# Designing a minibinder against a putative glutathione transferase from Pentapetalae

Target sequence: MKIFPPIVDALCSEGKEQEEAIVKARENLKYLQEELKGKKFFAGKQIGFADIALRWLAHHENVFEEEAASMKLIAEAEFPLLSQWQKTLSDAPIFKENWPPKDKLVTKFQAIHEHELVKKLKKGAPK

Starting binder: PSPYERRIADLLAFLREVNALGAADDPHDPTVNARDLAGIRRVGELARIGFELDRENMRREAQ

This is the structural model for those sequences.
């Protein structure tokens, strides 16, 4: 099962379609959380390849809150292990000076969202 | 640097490159948006491979 296609679908939609994509994304995130049981990182005690590839998720939480309107993708109450992993990665020296600015990510995802909605209007797509 | 550290540096260089492309000059450019989405999907595929590589390292250490 691919982890990110529902995340892309949520970014590119609105309304009921977006809500359904968020539900699917959260189902996939539960599998990721199971991988963190008893571990600091997906690779164990040290950052590994899976942690490096998934680091993008540490920034998507704020973008989804601002773009998906009043919904959190990774709510701490539902995903306590993933939430702690996000905080741990944010402090890691390998990433700390290489995180893209969150305000630019918000602007970028707002632009993508607007573009995808305009595309659907040209095709008469549902909301 | 160990082979493990080299692999991490290579993965970070790739992710940094994708992020730089995603910060395009025109945020309404469909081509830039398509590359950003493809980059997110590619991260997902690399994560799956990363889990397999991390598991292989654990098995070798238990040998």
């Amino acid at each position: 099962m691919k982890i990110f296609p529902p995340i892309v679908d949520a970014l590119c939609s609105e309304g009921k379609e977006q809500e359904e994509a968020i539900v699917k994304a959260r189902e996939n995130l539960k599998y990721l959380q199971e991988e963190l049981k008893g571990k600091k990182f997906f690779a164990g005690k040290q950052i590994g390849f899976a942690d490096i590839a998934l680091r993008w998720l540490a920034h998507h939480e704020n973008v989804f809150e601002e773009e998906a309107a009043s919904m959190k993708l990774i709510a701490e109450a539902e995903f306590p292990l993933l939430s702690q992993w996000q905080k741990t990665l944010s402090d890691a020296p390998i990433f700390k000076e290489n995180w893209p600015p969150k305000d630019k990510l918000v602007t970028k995802f707002q632009a993508i969202h607007e573009h995808e909605l305009v595309k659907k209007l040209k095709k008469g797509a549902p909301k | 640097p160990s082979p493990y550290e080299r692999r991490i540096a290579d993965l970070l260089a790739f992710l940094r490159e994708v992020n730089a492309l995603g910060a395009a000059d025109d945020p309404h450019d469909p081509t830039v948006n398509a590359r950003d989405l493809a980059g997110i999907r590619r991260v997902g595929e690399l994560a799956r491979i990363g889990f397999e590589l991390d598991r292989e390292n654990m098995r070798r250490e238990a040998q």

All structures and outcomes here are computed, with changes in binding judged from predicted interfaces and never measured at the bench.

## Around the target's Phe49 and Glu35

What happens when the binder takes the replacement D54N? It ranks far lower than the starting design. The binder's Asp54, on helix 2, packs against the target's Ala43 and Gly48 and hydrogen-bonds to the backbone of Phe49 and Ala50, where a target helix begins. With asparagine, no reliable complex emerges. Exposed backbone NH groups at the start of a helix welcome a negative charge, which may explain why a neutral lookalike falls short even though the target's acidic Asp51 is nearby.

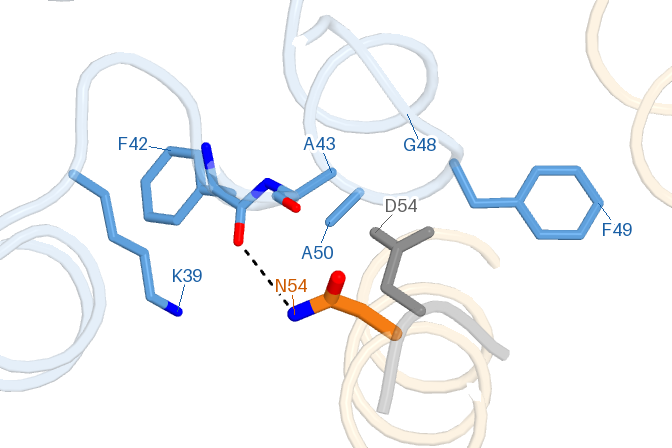
D54N beside the target's Ala43, Gly48, Phe49 and Ala50, with the old side chain gray, the new one orange and target residues blue. Dashes in these pictures mark polar contacts in a single prediction; the text follows the consensus of the predictions, so the two can differ.

How does L15V+D54R fare? The pair is predicted to be harmful, and the binder's placement becomes uncertain. The binder's Leu15, on helix 1, rests on the target's Ile52 and Arg55, and valine has less reach. Arginine at 54 reverses the charge facing the target's backbone. Either replacement could be responsible.

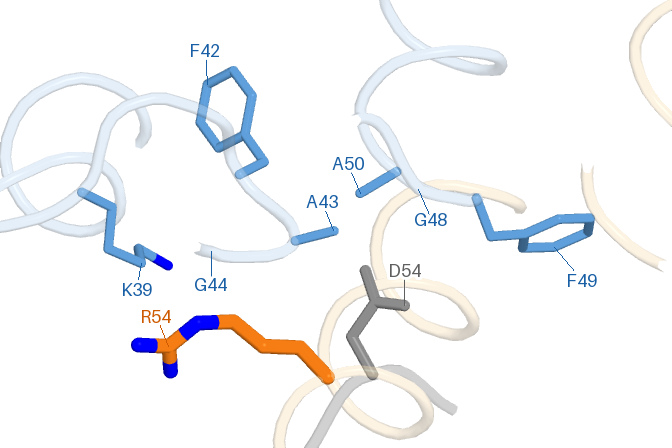
D54R with the target's Phe42, Ala43, Gly48, Phe49 and Ala50.

What does R55P do? It ranks lower, with no dependable binding arrangement. The binder's Arg55 forms a salt bridge with the target's Glu35. Proline cannot supply that charge and tends to disrupt helices, so the cost may come from the lost pairing, a distorted helix 2, or both.

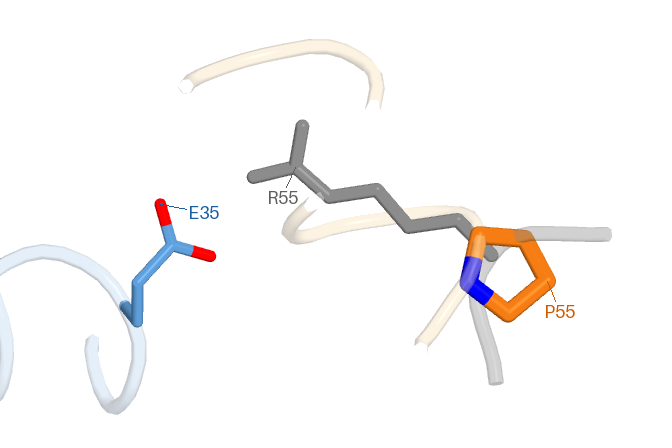
R55P and the target's Glu35.

What is the effect of D54E? It is predicted to be very harmful, leaving the complex poorly defined. Glutamate keeps the negative charge but carries it one carbon farther out. Together with the asparagine result, this suggests that the backbone of the target's Phe49 and Ala50 needs both aspartate's charge and its short reach.

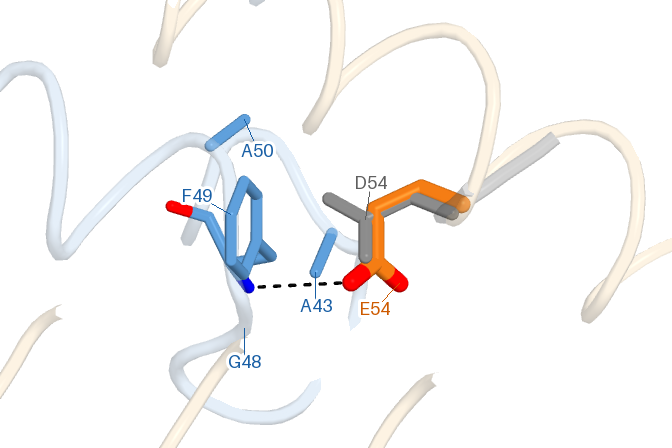
D54E near the target's Ala43, Gly48, Phe49 and Ala50.

Where does R7N+F51L rank? Higher than the start, so it becomes the running best. On helix 1, the binder's Asn7 packs on the target's Phe49 just as Arg7 did. On helix 2, Leu51 keeps phenylalanine's contacts with the target's Glu35, Phe42 and Ala50 but gives up Leu32 and Leu54. The binder's Met58 also comes to rest on the target's Ala43. A smaller hydrophobic side chain at 51 may let the helix settle closer, although neither replacement is tested alone.

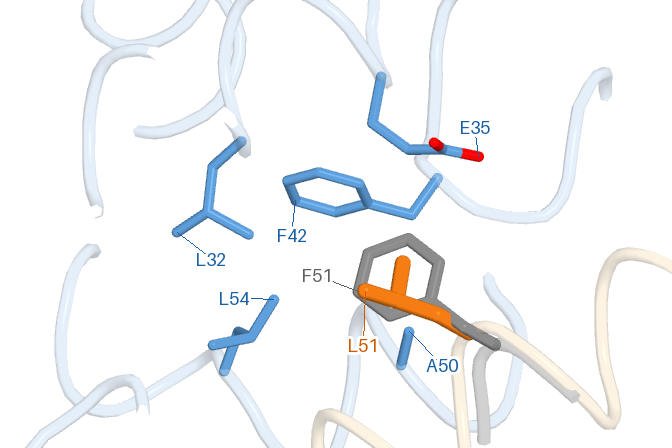
F51L among the target's Leu32, Glu35, Phe42, Ala50 and Leu54.

## Along the binder's second helix

How does the running best respond to M58R? Its rank falls steeply, and the binder has no trustworthy position on the target. The binder's Met58 lies against the target's Lys39 and Ala43, both in loops. Methionine offers flexible, uncharged packing, whereas arginine would probably bring its positive charge close to that of the lysine.

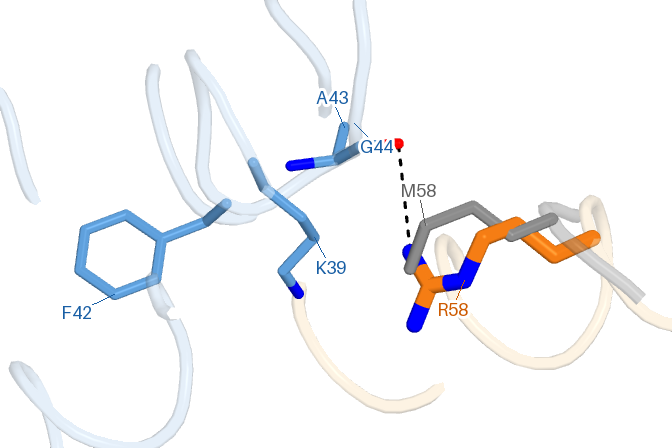
M58R with the target's Lys39, Phe42, Ala43 and Gly44.

What comes of L37V? The replacement is predicted to be harmful. The binder's Leu37 packs against the target's Cys12, Ile112 and Glu116, while valine only grazes Val8, Ile112 and Glu116. Elsewhere, the binder's Leu12 gains the target's Ile94, but its Leu11 and Val43 both lose Ala53. Valine seems too short to fill this patch.

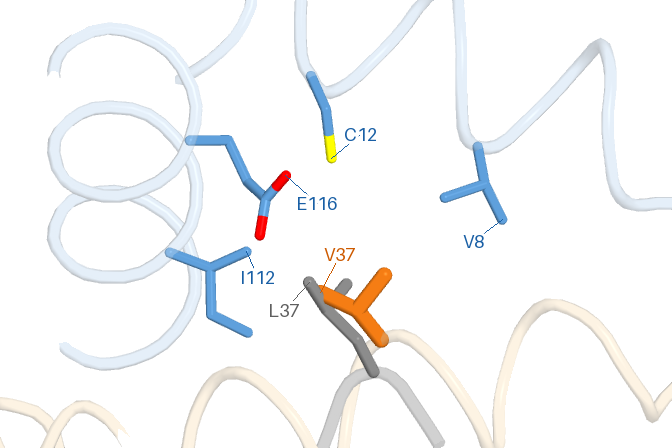
L37V facing the target's Val8, Cys12, Ile112 and Glu116.

What happens when D54N is made on the design carrying R7N+F51L? It ranks far lower here too, again without a credible complex. In this background the binder's Asp54 still hydrogen-bonds to the backbone of the target's Phe49 and Ala50, and also packs on Phe49. The earlier gain does not appear to make the aspartate dispensable.

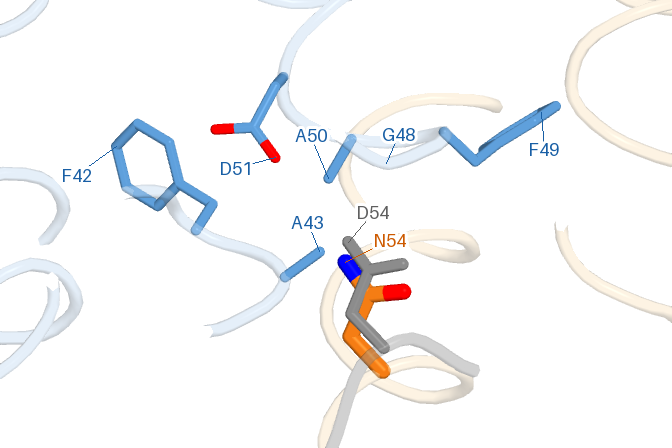
D54N beside the target's Ala43, Gly48, Phe49, Ala50 and Asp51.

How does L46V+D54Y compare with the running best? The pair is predicted to be strongly harmful, and the docking is unresolved. The binder's Leu46 makes only glancing contact with the target's Phe49 and Ala53, whereas tyrosine at 54 puts a bulky neutral ring in place of a small, hydrogen-bonded acid. Earlier rounds make position 54 the likelier cause, but valine's share is unknown.

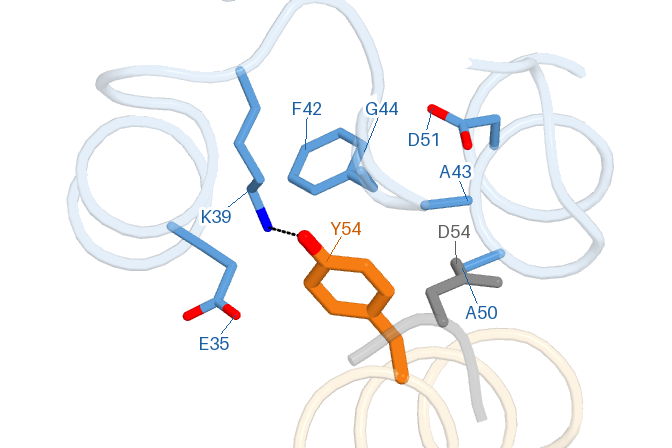
D54Y with the target's Glu35, Lys39, Phe42, Ala43, Ala50 and Asp51.

## Near the target's Lys104

What does A23E bring? It is predicted to be helpful and joins the running best. The binder's Ala23, on helix 1, has a backbone hydrogen bond to the target's Lys104, and Glu23 packs against that lysine instead. An acid plausibly suits this basic neighbor, though no salt bridge appears.

Other contacts shift too. The binder's Leu15 moves from the target's Arg55 to Trp56, where the binder's Val18 joins it, and the binder's Arg16 hydrogen-bonds to the target's Asn98. Meanwhile, the binder's Ile40 and Leu51 leave the target's Phe4 and Glu35, respectively. The benefit may owe something to this wider adjustment.

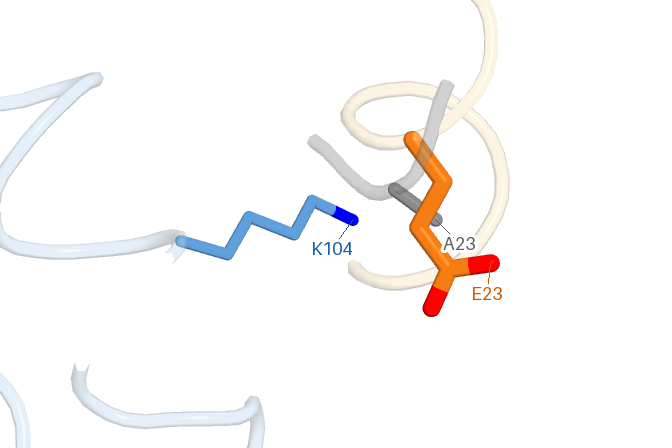
A23E next to the target's Lys104.

## Around the target's Ile52, Ala53 and Leu54

How does A47R turn out? It ranks far lower, and no convincing complex is found. The binder's Ala47, in the middle of helix 2, packs against the target's Leu54. A methyl group suits close hydrophobic contact, and a long, charged arginine probably cannot fit without pushing the helices apart.

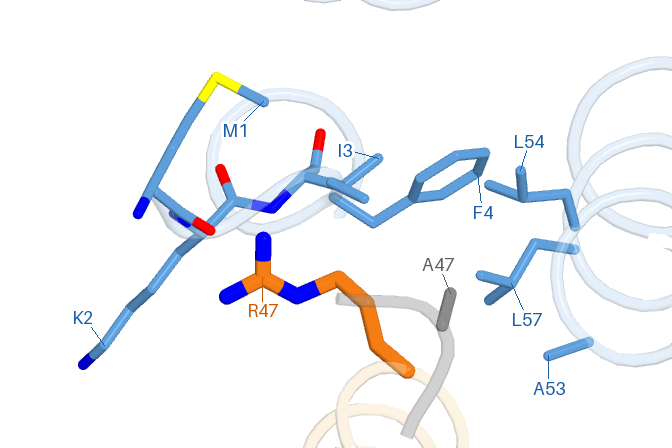
A47R laid onto the earlier design's pose, with the target's Ile3, Phe4, Ala53, Leu54 and Leu57.

What follows from L46W? A large drop in rank. The binder's Leu46 now packs on the target's Phe49, but tryptophan loses that contact and merely brushes Ala53. The binder's Tyr4 loses its hydrogen bond to the Phe49 backbone, and its Leu15 leaves the target's Trp56. New contacts, including a salt bridge from the binder's Arg41 to the target's Asp9, do not make up the difference. The large ring may disturb how the binder sits.

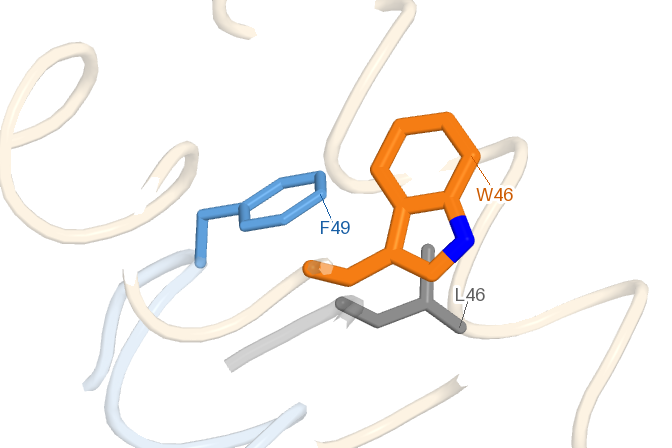
L46W and the target's Phe49.

What is the outcome of L11V? It is predicted to be very harmful. The binder's Leu11, on helix 1, spans the target's Phe49, Ile52 and Ala53, and valine no longer reaches Ala53. The binder's Leu15 and Val18 also come off the target's Trp56, and its Tyr4 trades the backbone hydrogen bond for packing on Phe49. Leucine's full length seems to hold helix 1 in place.

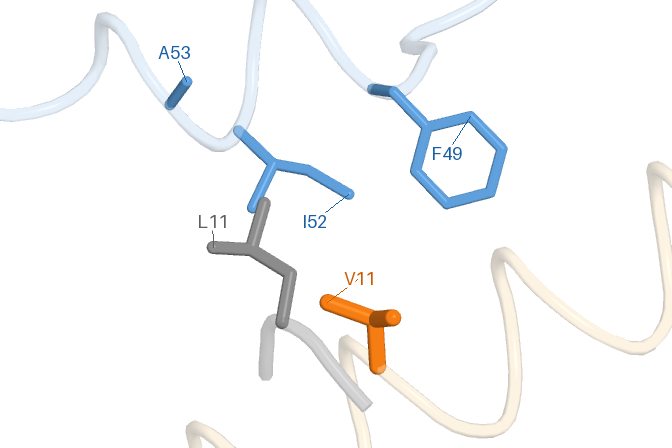
L11V against the target's Phe49, Ile52 and Ala53.

Where does L11H+L15F land? Far below the running best. The binder's more polar His11 retains only the target's Phe49, losing Ile52 and Ala53. Its Phe15 lies on the target's Arg55, Phe95 and Trp99 instead of Trp56, which the binder's Val18 also leaves. The poorer coverage at 11 echoes the valine result, but the effects of the two replacements cannot be separated.

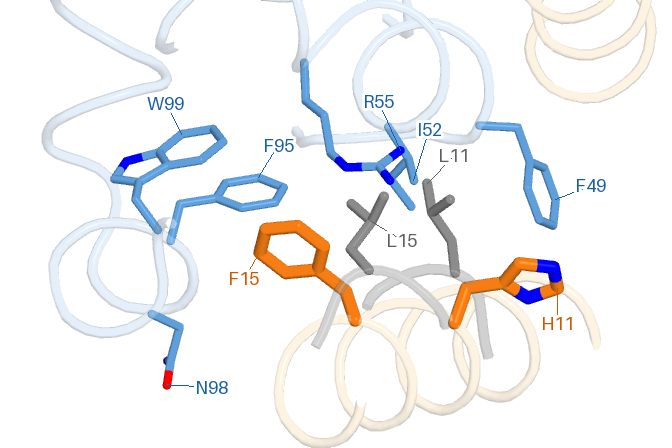
L11H+L15F with the old binder laid onto the new pose, among the target's Phe49, Ile52, Arg55, Phe95 and Trp99.

## Around the target's Lys108 and Ile112

What does L37R+V43T do on helix 2? The pair is predicted to be harmful. The binder's Leu37 packs on the target's Cys12 and Ile112, whereas arginine only skims His115 and Glu116. The binder's Val43 sits against the target's Ala53, Trp56 and Leu57, and threonine keeps Ala53 but exchanges the others for Phe4. Both replacements bring polar groups to hydrophobic surfaces, so either may contribute.

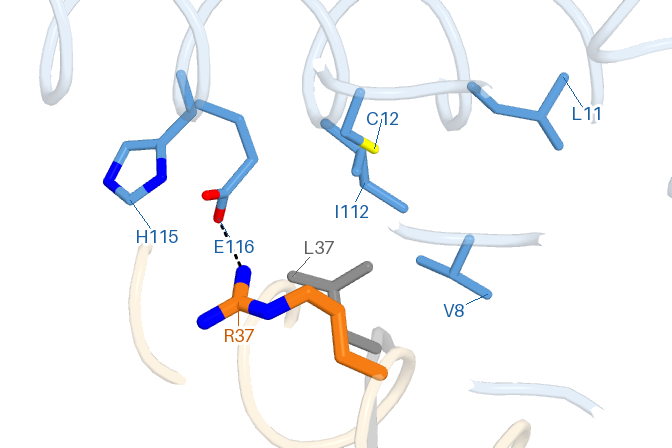
L37R near the target's Cys12, Ile112, His115 and Glu116.

How does D36F fare? It ranks higher and is carried forward. The binder's Asp36 packs against the target's Lys108 and forms a salt bridge with it. Phenylalanine gives up the bridge but packs on both Lys108 and Leu105. The binder's Leu21 and Glu23 gain backbone hydrogen bonds to the target's Lys108 and Lys104, respectively, and Glu23 reaches Pro100, while the binder's Arg16 lets go of Asn98. Covering a leucine and the hydrocarbon stem of a lysine may be worth more here than a charge pair.

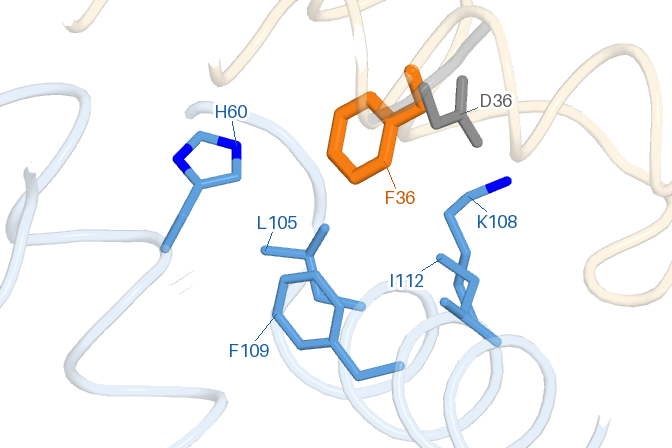
D36F among the target's His60, Leu105, Lys108, Phe109 and Ile112.

## What this target wants from a binder

The overall best design carries R7N+F51L+A23E+D36F. It ranks far higher than the start, and its interface is predicted with confidence.

Its sequence: PSPYERNIADLLAFLREVNALGEADDPHDPTVNARFLAGIRRVGELARIGLELDRENMRREAQ

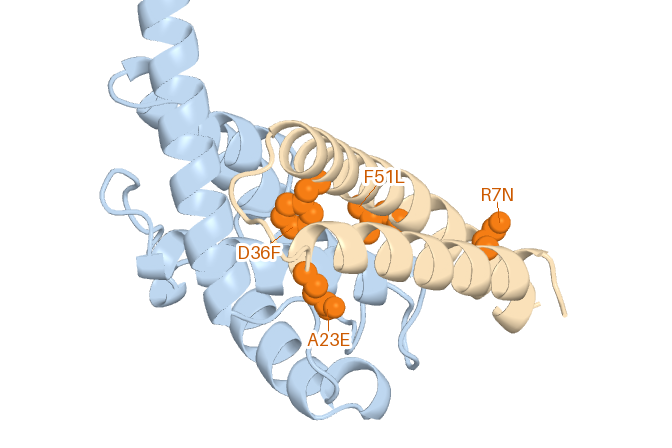
The whole final complex, with the target pale blue, the binder pale orange and side chains that differ from the start as orange spheres.

The predictions favor aspartate at binder position 54, facing the backbone of the target's Phe49 and Ala50. Even asparagine and glutamate are poor substitutes. Nearby, they favor keeping the binder's Arg55 paired with the target's Glu35, and its uncharged Met58 against Lys39 and Ala43.

They also favor hydrophobic side chains of matching size: binder leucines at 11 for the target's Phe49, Ile52 and Ala53, at 37 for Ile112 and at 46 for Phe49, with a small alanine at 47 for Leu54. The binder's Leu15, Val18, Ile40 and Val43 gather on the target's Trp56, though none is tested alone. Toward the target's Lys104, Leu105 and Lys108, the preferred binder residues are glutamate at 23 and phenylalanine at 36. The binder's Asn7 and Leu51 are supported only as a pair.

The predictions argue against shortening the binder's Leu11 or Leu37 to valine, crowding position 46 with tryptophan, placing arginine at 47 or 58, and putting proline at 55.